# Tuning a nanobody against the SCP2 domain of YusD

The starting design was a 123-residue nanobody that sat on the SCP2 domain of Bacillus subtilis YusD mainly through CDR2 and CDR3. All structures and binding effects here were computed, not measured.

Target sequence: NASTLLITFQGEAEALTVSINEQGEMKKVSPPQTSNLTFYGNQTEIIDLLHGDISLQHLIQSGSLKVKGSFRALLKLEAIL

Starting nanobody: EVQLVESGGGLVQAGGSLRLFCAASGFTSDDYTAAWLRQAPGKRREWVATIAEDGRTYYADSVKDRFTISRDNAKNTVSLQMNSLKPEDTAIYFCARDKEIVIGGSDDEYDYWGQGTQVTVSS

Co-folded model of the target and the binder:
Amino acid sequence: NASTLLITFQGEAEALTVSINEQGEMKKVSPPQTSNLTFYGNQTEIIDLLHGDISLQHLIQSGSLKVKGSFRALLKLEAIL
Amino acid sequence: EVQLVESGGGLVQAGGSLRLFCAASGFTSDDYTAAWLRQAPGKRREWVATIAEDGRTYYADSVKDRFTISRDNAKNTVSLQMNSLKPEDTAIYFCARDKEIVIGGSDDEYDYWGQGTQVTVSS
């Protein structure tokens, strides 16, 4: 569990929190009080990201996703996805 | 005690350049994220650029390839080089810092703020 990331994807109406291990396996979890990272964006873009239809780097660079959280967690996530 | 002070603002013709500086005092560590945001008259403050603690940079689309954010940890300063300025770049520019990485954030997502410096770009 030390290598597991807690990531929240916050859309307009709904939030989704997942745990992601080093192999990229995701499990939906109850939202914790604090995630390692939170991404804010619209629901369609979050779904596209989770399906692998668009890259995280593209969404961040285009300004479509806001990001807040641990910088080390962001680096780890980039290495997994 | 902890303070951010912007400088370098002014009036410039369209197509010109300015360099903004953000001097920090009361901070003793390099493990921070710094950002520039701007607020044009009658508009919400908008994110311009972020520089992470390891030097990675991120830019809003509207300024990409024209603005460059940089940091000098020895002098505890962050700067914004602004080239090819346009009238729509007219705004008060604020530097901000946070312990966490913040990309594309707004007012409530940064712990420390400067007072702002005015940049006016005339046609």

Numbering is sequential along each chain, not an antibody scheme, and mutations always refer to the binder.

CDR3 ran alongside a target strand, with binder I101 and I103 making backbone hydrogen bonds to target G69 and V67. Binder D98 and E100 formed salt bridges with target K68, and binder E109 with target K66. In CDR2, A52, E53 and D54 gathered around F71 on a target helix.

## Mutant 1: R56W, E100N, I101Y, G104Q

The predicted effect of these four mutations was strongly unfavorable. No reliable pose emerged, so the new contacts could not be read. Removing two salt bridges while enlarging the strand-pairing residue at 101 may have been too much at once.

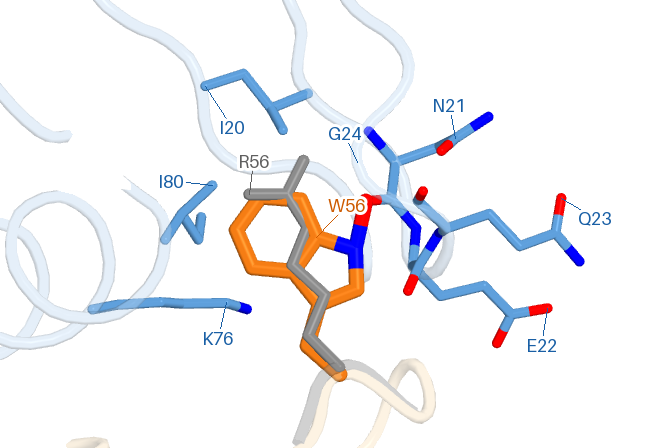
R56W, with the old binder laid onto the new pose near target I20 to G24, K76 and I80 (old side chain gray, new orange, target residues blue). Here and below, any dashes link polar atoms that lie close in one sampled model; the text follows the consensus of the predictions, so the two can differ.

## Mutant 2: R56Y

The binding outlook for R56Y was likely negative. The arginine had rested on target L75 and paired with E78, whereas the tyrosine lay against target F71. Binder D98 also lost its salt bridge to target K68, so the aromatic contact perhaps did not repay two lost charge pairs.

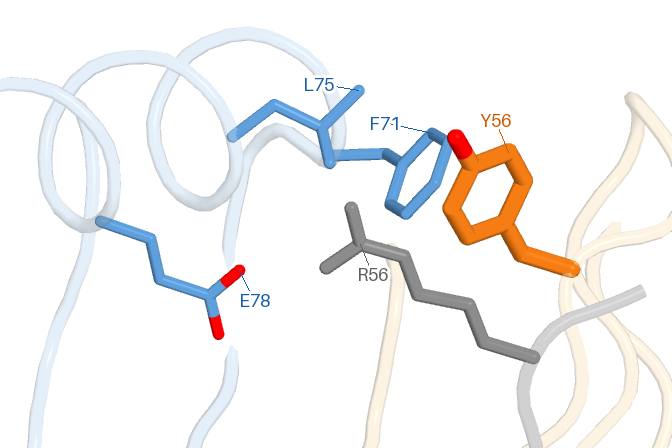
R56Y with target F71, L75 and E78.

## Mutant 3: G104N

G104N was likely a setback. Glycine had only grazed target K66, while asparagine contacted it and hydrogen-bonded to the backbone of target G63 and L65. However, binder V102 and E109 stopped packing against target K68, and binder Y58 left target I60. The local gain may have cost fit elsewhere.

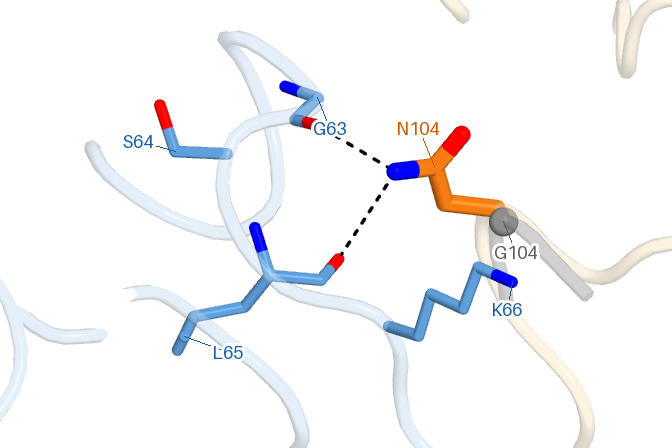
G104N with target G63, S64, L65 and K66.

## Mutant 4: E53Y, E100G, G105A, D107S

This set likely made a much looser binder than the starting design, and it could not be placed with confidence. E100G is a plausible culprit, since it removed a side chain lying on target K68 and added flexibility beside the paired strand, but it was not tested alone.

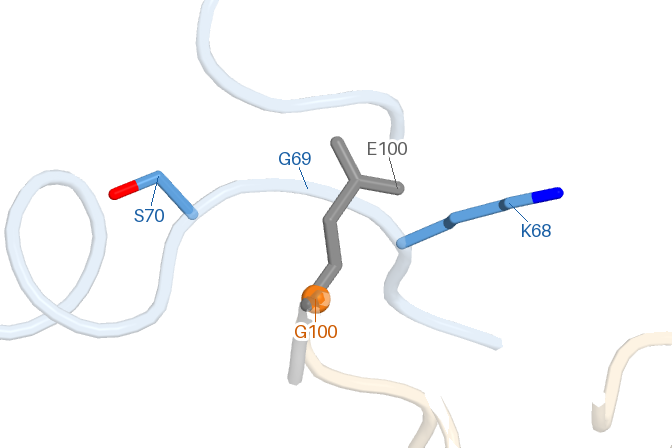
E100G with target K68, G69 and S70.

## Mutant 5: E109D

The E109D mutant was predicted to outperform the start and became the working design. The shorter acid kept the salt bridge to target K66 and the hydrogen bond from its backbone to target K68, while its packing shifted from K68 to K66. Binder W47 and Y58 gained contacts along target Q61 to G63. Better seating may have outweighed two losses: binder E100's salt bridge and binder I103's contact with target I60.

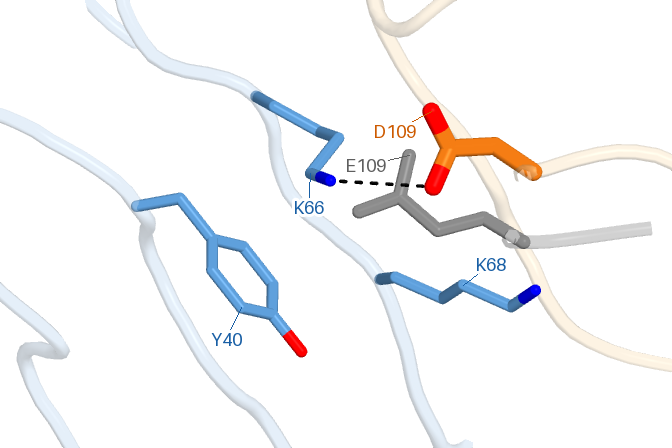
E109D with target Y40, K66 and K68.

## Mutant 6: V102D

The computed effect of V102D was strongly unfavorable, leaving no trustworthy pose. Valine had leaned on target K68 from between the two strand-pairing isoleucines. An acid beside a lysine looks attractive, but aspartate is a poor strand former and probably could not replace the nonpolar contact with the lysine's carbon chain.

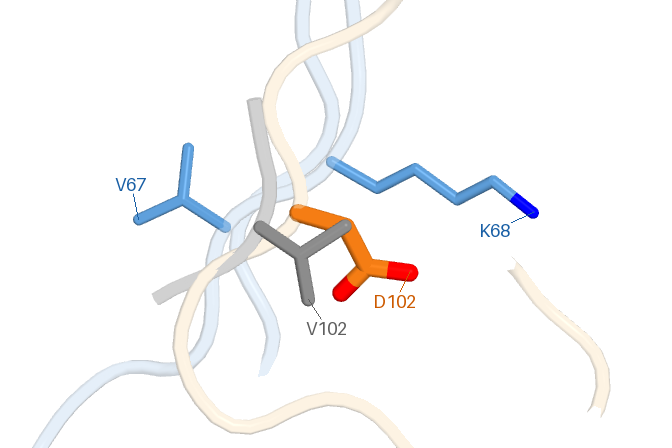
V102D with target V67 and K68.

## Mutant 7: E53S, D54E, D98S, G104N

The outlook for this combination was likely neutral, and it was not kept. Binder N104 hydrogen-bonded to the backbone of target G63 and S64, but binder S53 and E54 only brushed target F71. The salt bridge to target K68 passed from binder position 98 to E100. Gains and losses seemed to cancel.

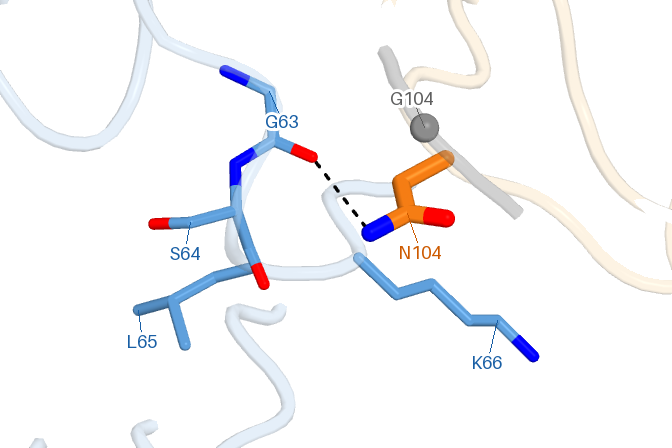
G104N beside target G63 to K66.

## Mutant 8: T33S, A52S, E53Y, V102I

These mutations were likely a step back. Binder S52 and I102 retained their predecessors' contacts with target F71 and K68, Y53 lost hold of F71, and position 33 stayed off the interface. Binder E100 again replaced D98 as the partner of target K68. Poorer coverage of F71 may have contributed.

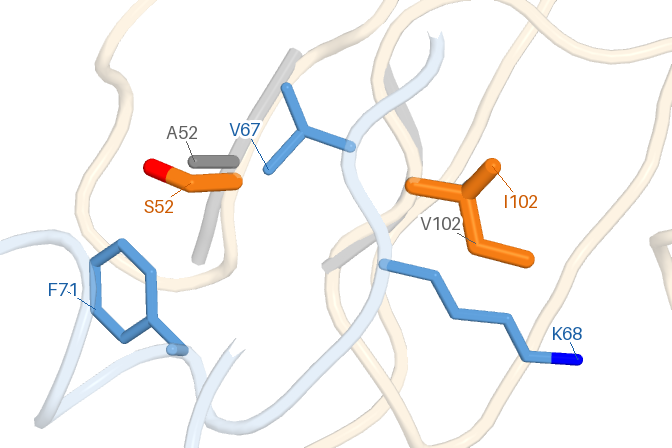
V102I and A52S with target V67, K68 and F71.

## Mutant 9: A52S

A52S alone likely loosened binding relative to the working design. Serine still touched target F71, but binder W47 and Y58 lost contact with target S62 and I60, respectively. A hydroxyl beside the ring may have nudged the binder in this background.

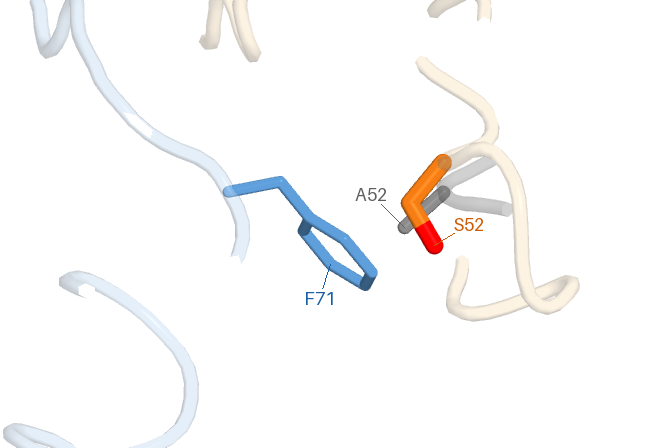
A52S with target F71.

## Mutant 10: A52S, R56Y, G104N, S106T

This mutant was predicted to slightly outperform the working design, and all four mutations were carried forward. Binder S52 stayed on target F71, while Y56 traded the salt bridge with target E78 for packing against F71 and L75. Binder N104 hydrogen-bonded to the backbone of target I60 and L65, and T106 just reached target K66.

Three of these mutations had each lost alone, though R56Y and G104N were tried before E109D. Their effects apparently depended on context, and none can take individual credit.

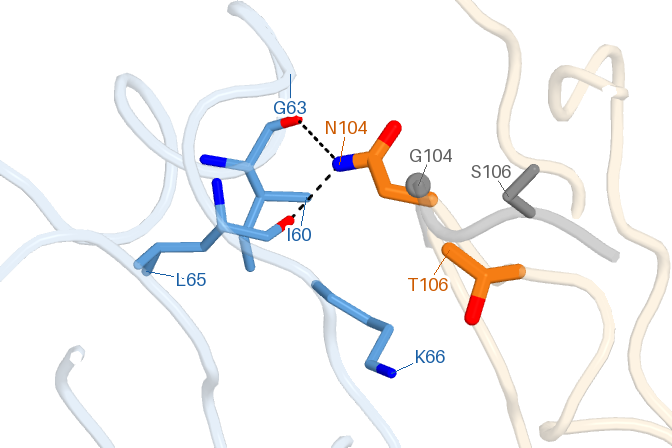
G104N and S106T with target I60, G63, L65 and K66.

## Mutant 11: E53S, D54E, T57A, V102I

The modelled effect of this set was unfavorable. Binder E54 gained a salt bridge to target R72 and I102 stayed on target K68, but S53 let go of target F71 and A57 made no lasting contact. Binder D98 and E100 both lost their bridges to K68, and leaving that charge unpaired may have outweighed the gain.

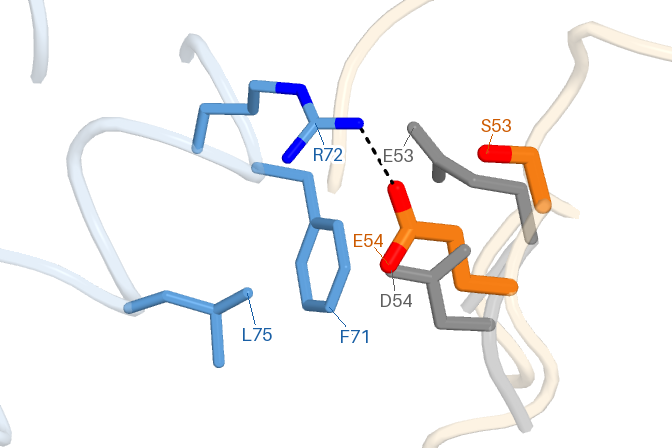
D54E and E53S with target F71, R72 and L75.

## Mutant 12: E53S

The binding outlook for E53S alone was likely neutral, so the glutamate stayed. Serine gave up the contact with target F71, and binder N104 came off target G63, suggesting that neither contact mattered much here.

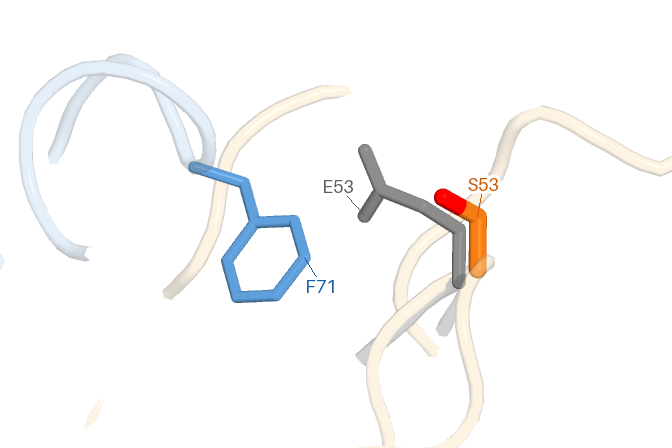
E53S with target F71.

## Mutant 13: D30N, T33S, E53S, D98S

This group was likely a setback. Binder positions 30 and 33 remained off the interface, and S53 only skimmed target F71. D98S removed a salt bridge to target K68, and binder N104 lost both hydrogen bonds to the target backbone. Weaker CDR3 anchoring is a reasonable guess at the cause.

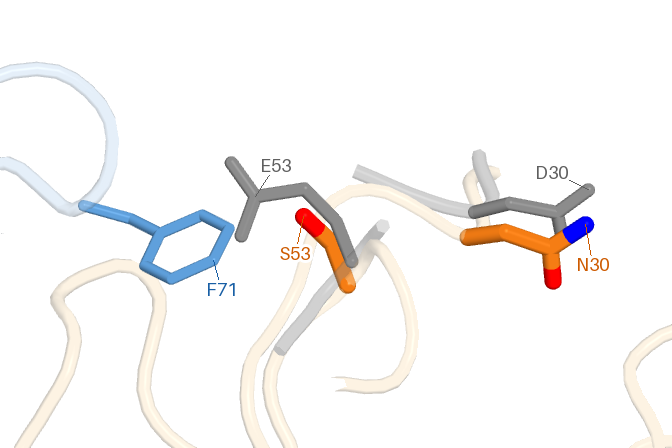
E53S and D30N with target F71.

## Mutant 14: S29F, D54E, V102I, D111A

These four likely made a tighter binder, which became the working design. Binder E54 kept its contact with target F71 and added a salt bridge to R72, plausibly thanks to its longer reach. Binder I102 remained on target K68, while positions 29 and 111 had no stable contact before or after.

D54E and V102I had also appeared in mutant 11, and binder D98 and E100 again lost their bridges. This time, however, binder D109 formed a salt bridge to target K68 in place of its backbone hydrogen bond, which may explain the difference. The contacts do not reveal what S29F or D111A contributed.

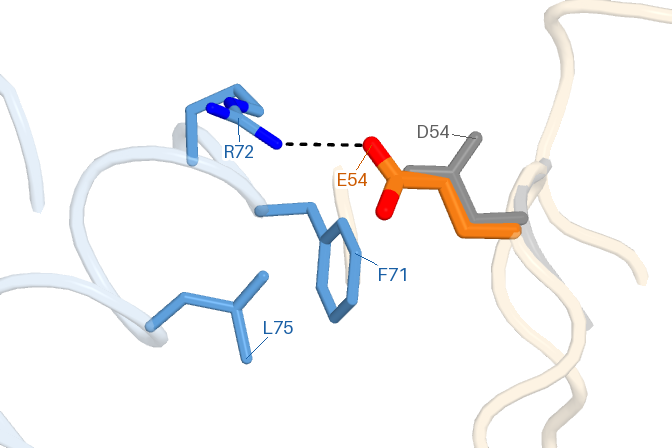
D54E with target F71, R72 and L75.

## Mutant 15: S52M, Y56D, E100H, I102P

This mutant was predicted to fall far below the working design, with no dependable pose. Proline probably distorted the strand-pairing segment, and aspartate put a charge where tyrosine had covered target F71 and L75. The other two mutations also altered residues touching target F71 and K68, so blame cannot be assigned.

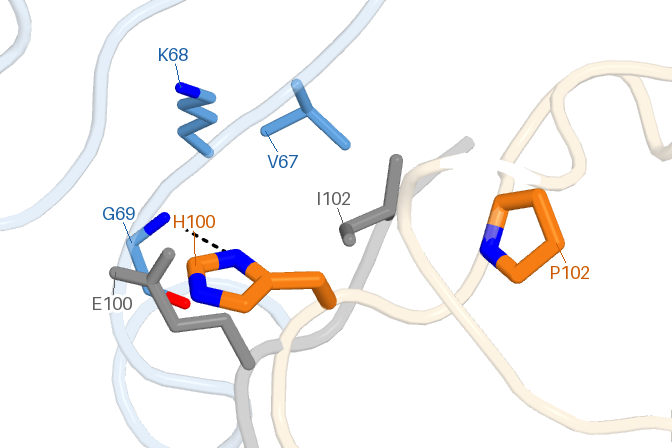
E100H and I102P with target V67, K68 and G69.

## Mutant 16: D108S

The predicted effect of D108S was neutral, and it was not adopted. Neither side chain made a lasting contact with the target, which fits the result.

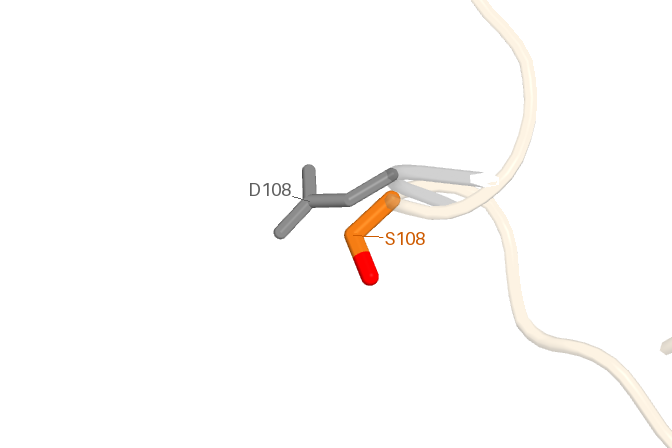
D108S, with no target residue close enough to draw.

## The final design and what the target wants

The best design was mutant 14, predicted to bind far better than the start, with a confidently modelled interface. It carried S29F, A52S, D54E, R56Y, V102I, G104N, S106T, E109D and D111A.

Final sequence: EVQLVESGGGLVQAGGSLRLFCAASGFTFDDYTAAWLRQAPGKRREWVATISEEGYTYYADSVKDRFTISRDNAKNTVSLQMNSLKPEDTAIYFCARDKEIIINGTDDDYAYWGQGTQVTVSS

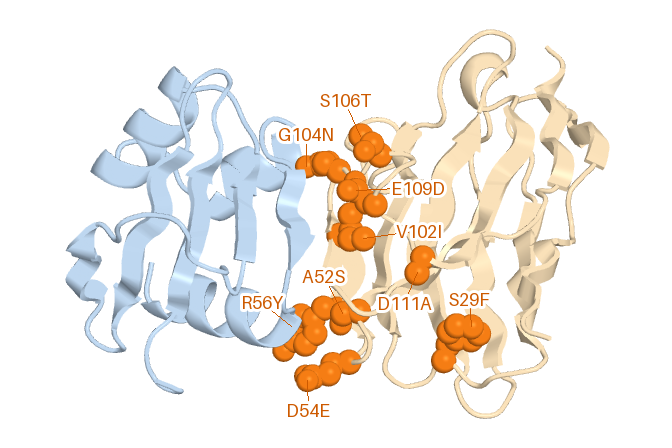
The final complex, with the target pale blue, the binder pale orange and side chains that differ from the start as orange spheres.

The predictions favored a nonpolar CDR3 stretch at 101 to 103, paired with the backbone of target V67 and G69, with valine or isoleucine at 102. They also favored acidic partners for target K66 and K68, most clearly aspartate at binder 109. Around target F71, L75 and R72, the best design used a small residue at binder 52, tyrosine at 56 and glutamate at 54. Those mutations, like asparagine at 104, succeeded only in combination. Binder positions 53 and 108 tolerated serine.

The predictions argued most clearly against aspartate at binder 102. Proline there, tyrosine at 101, an acid at 56 and replacements of E100 also looked risky, although each was seen only alongside other mutations.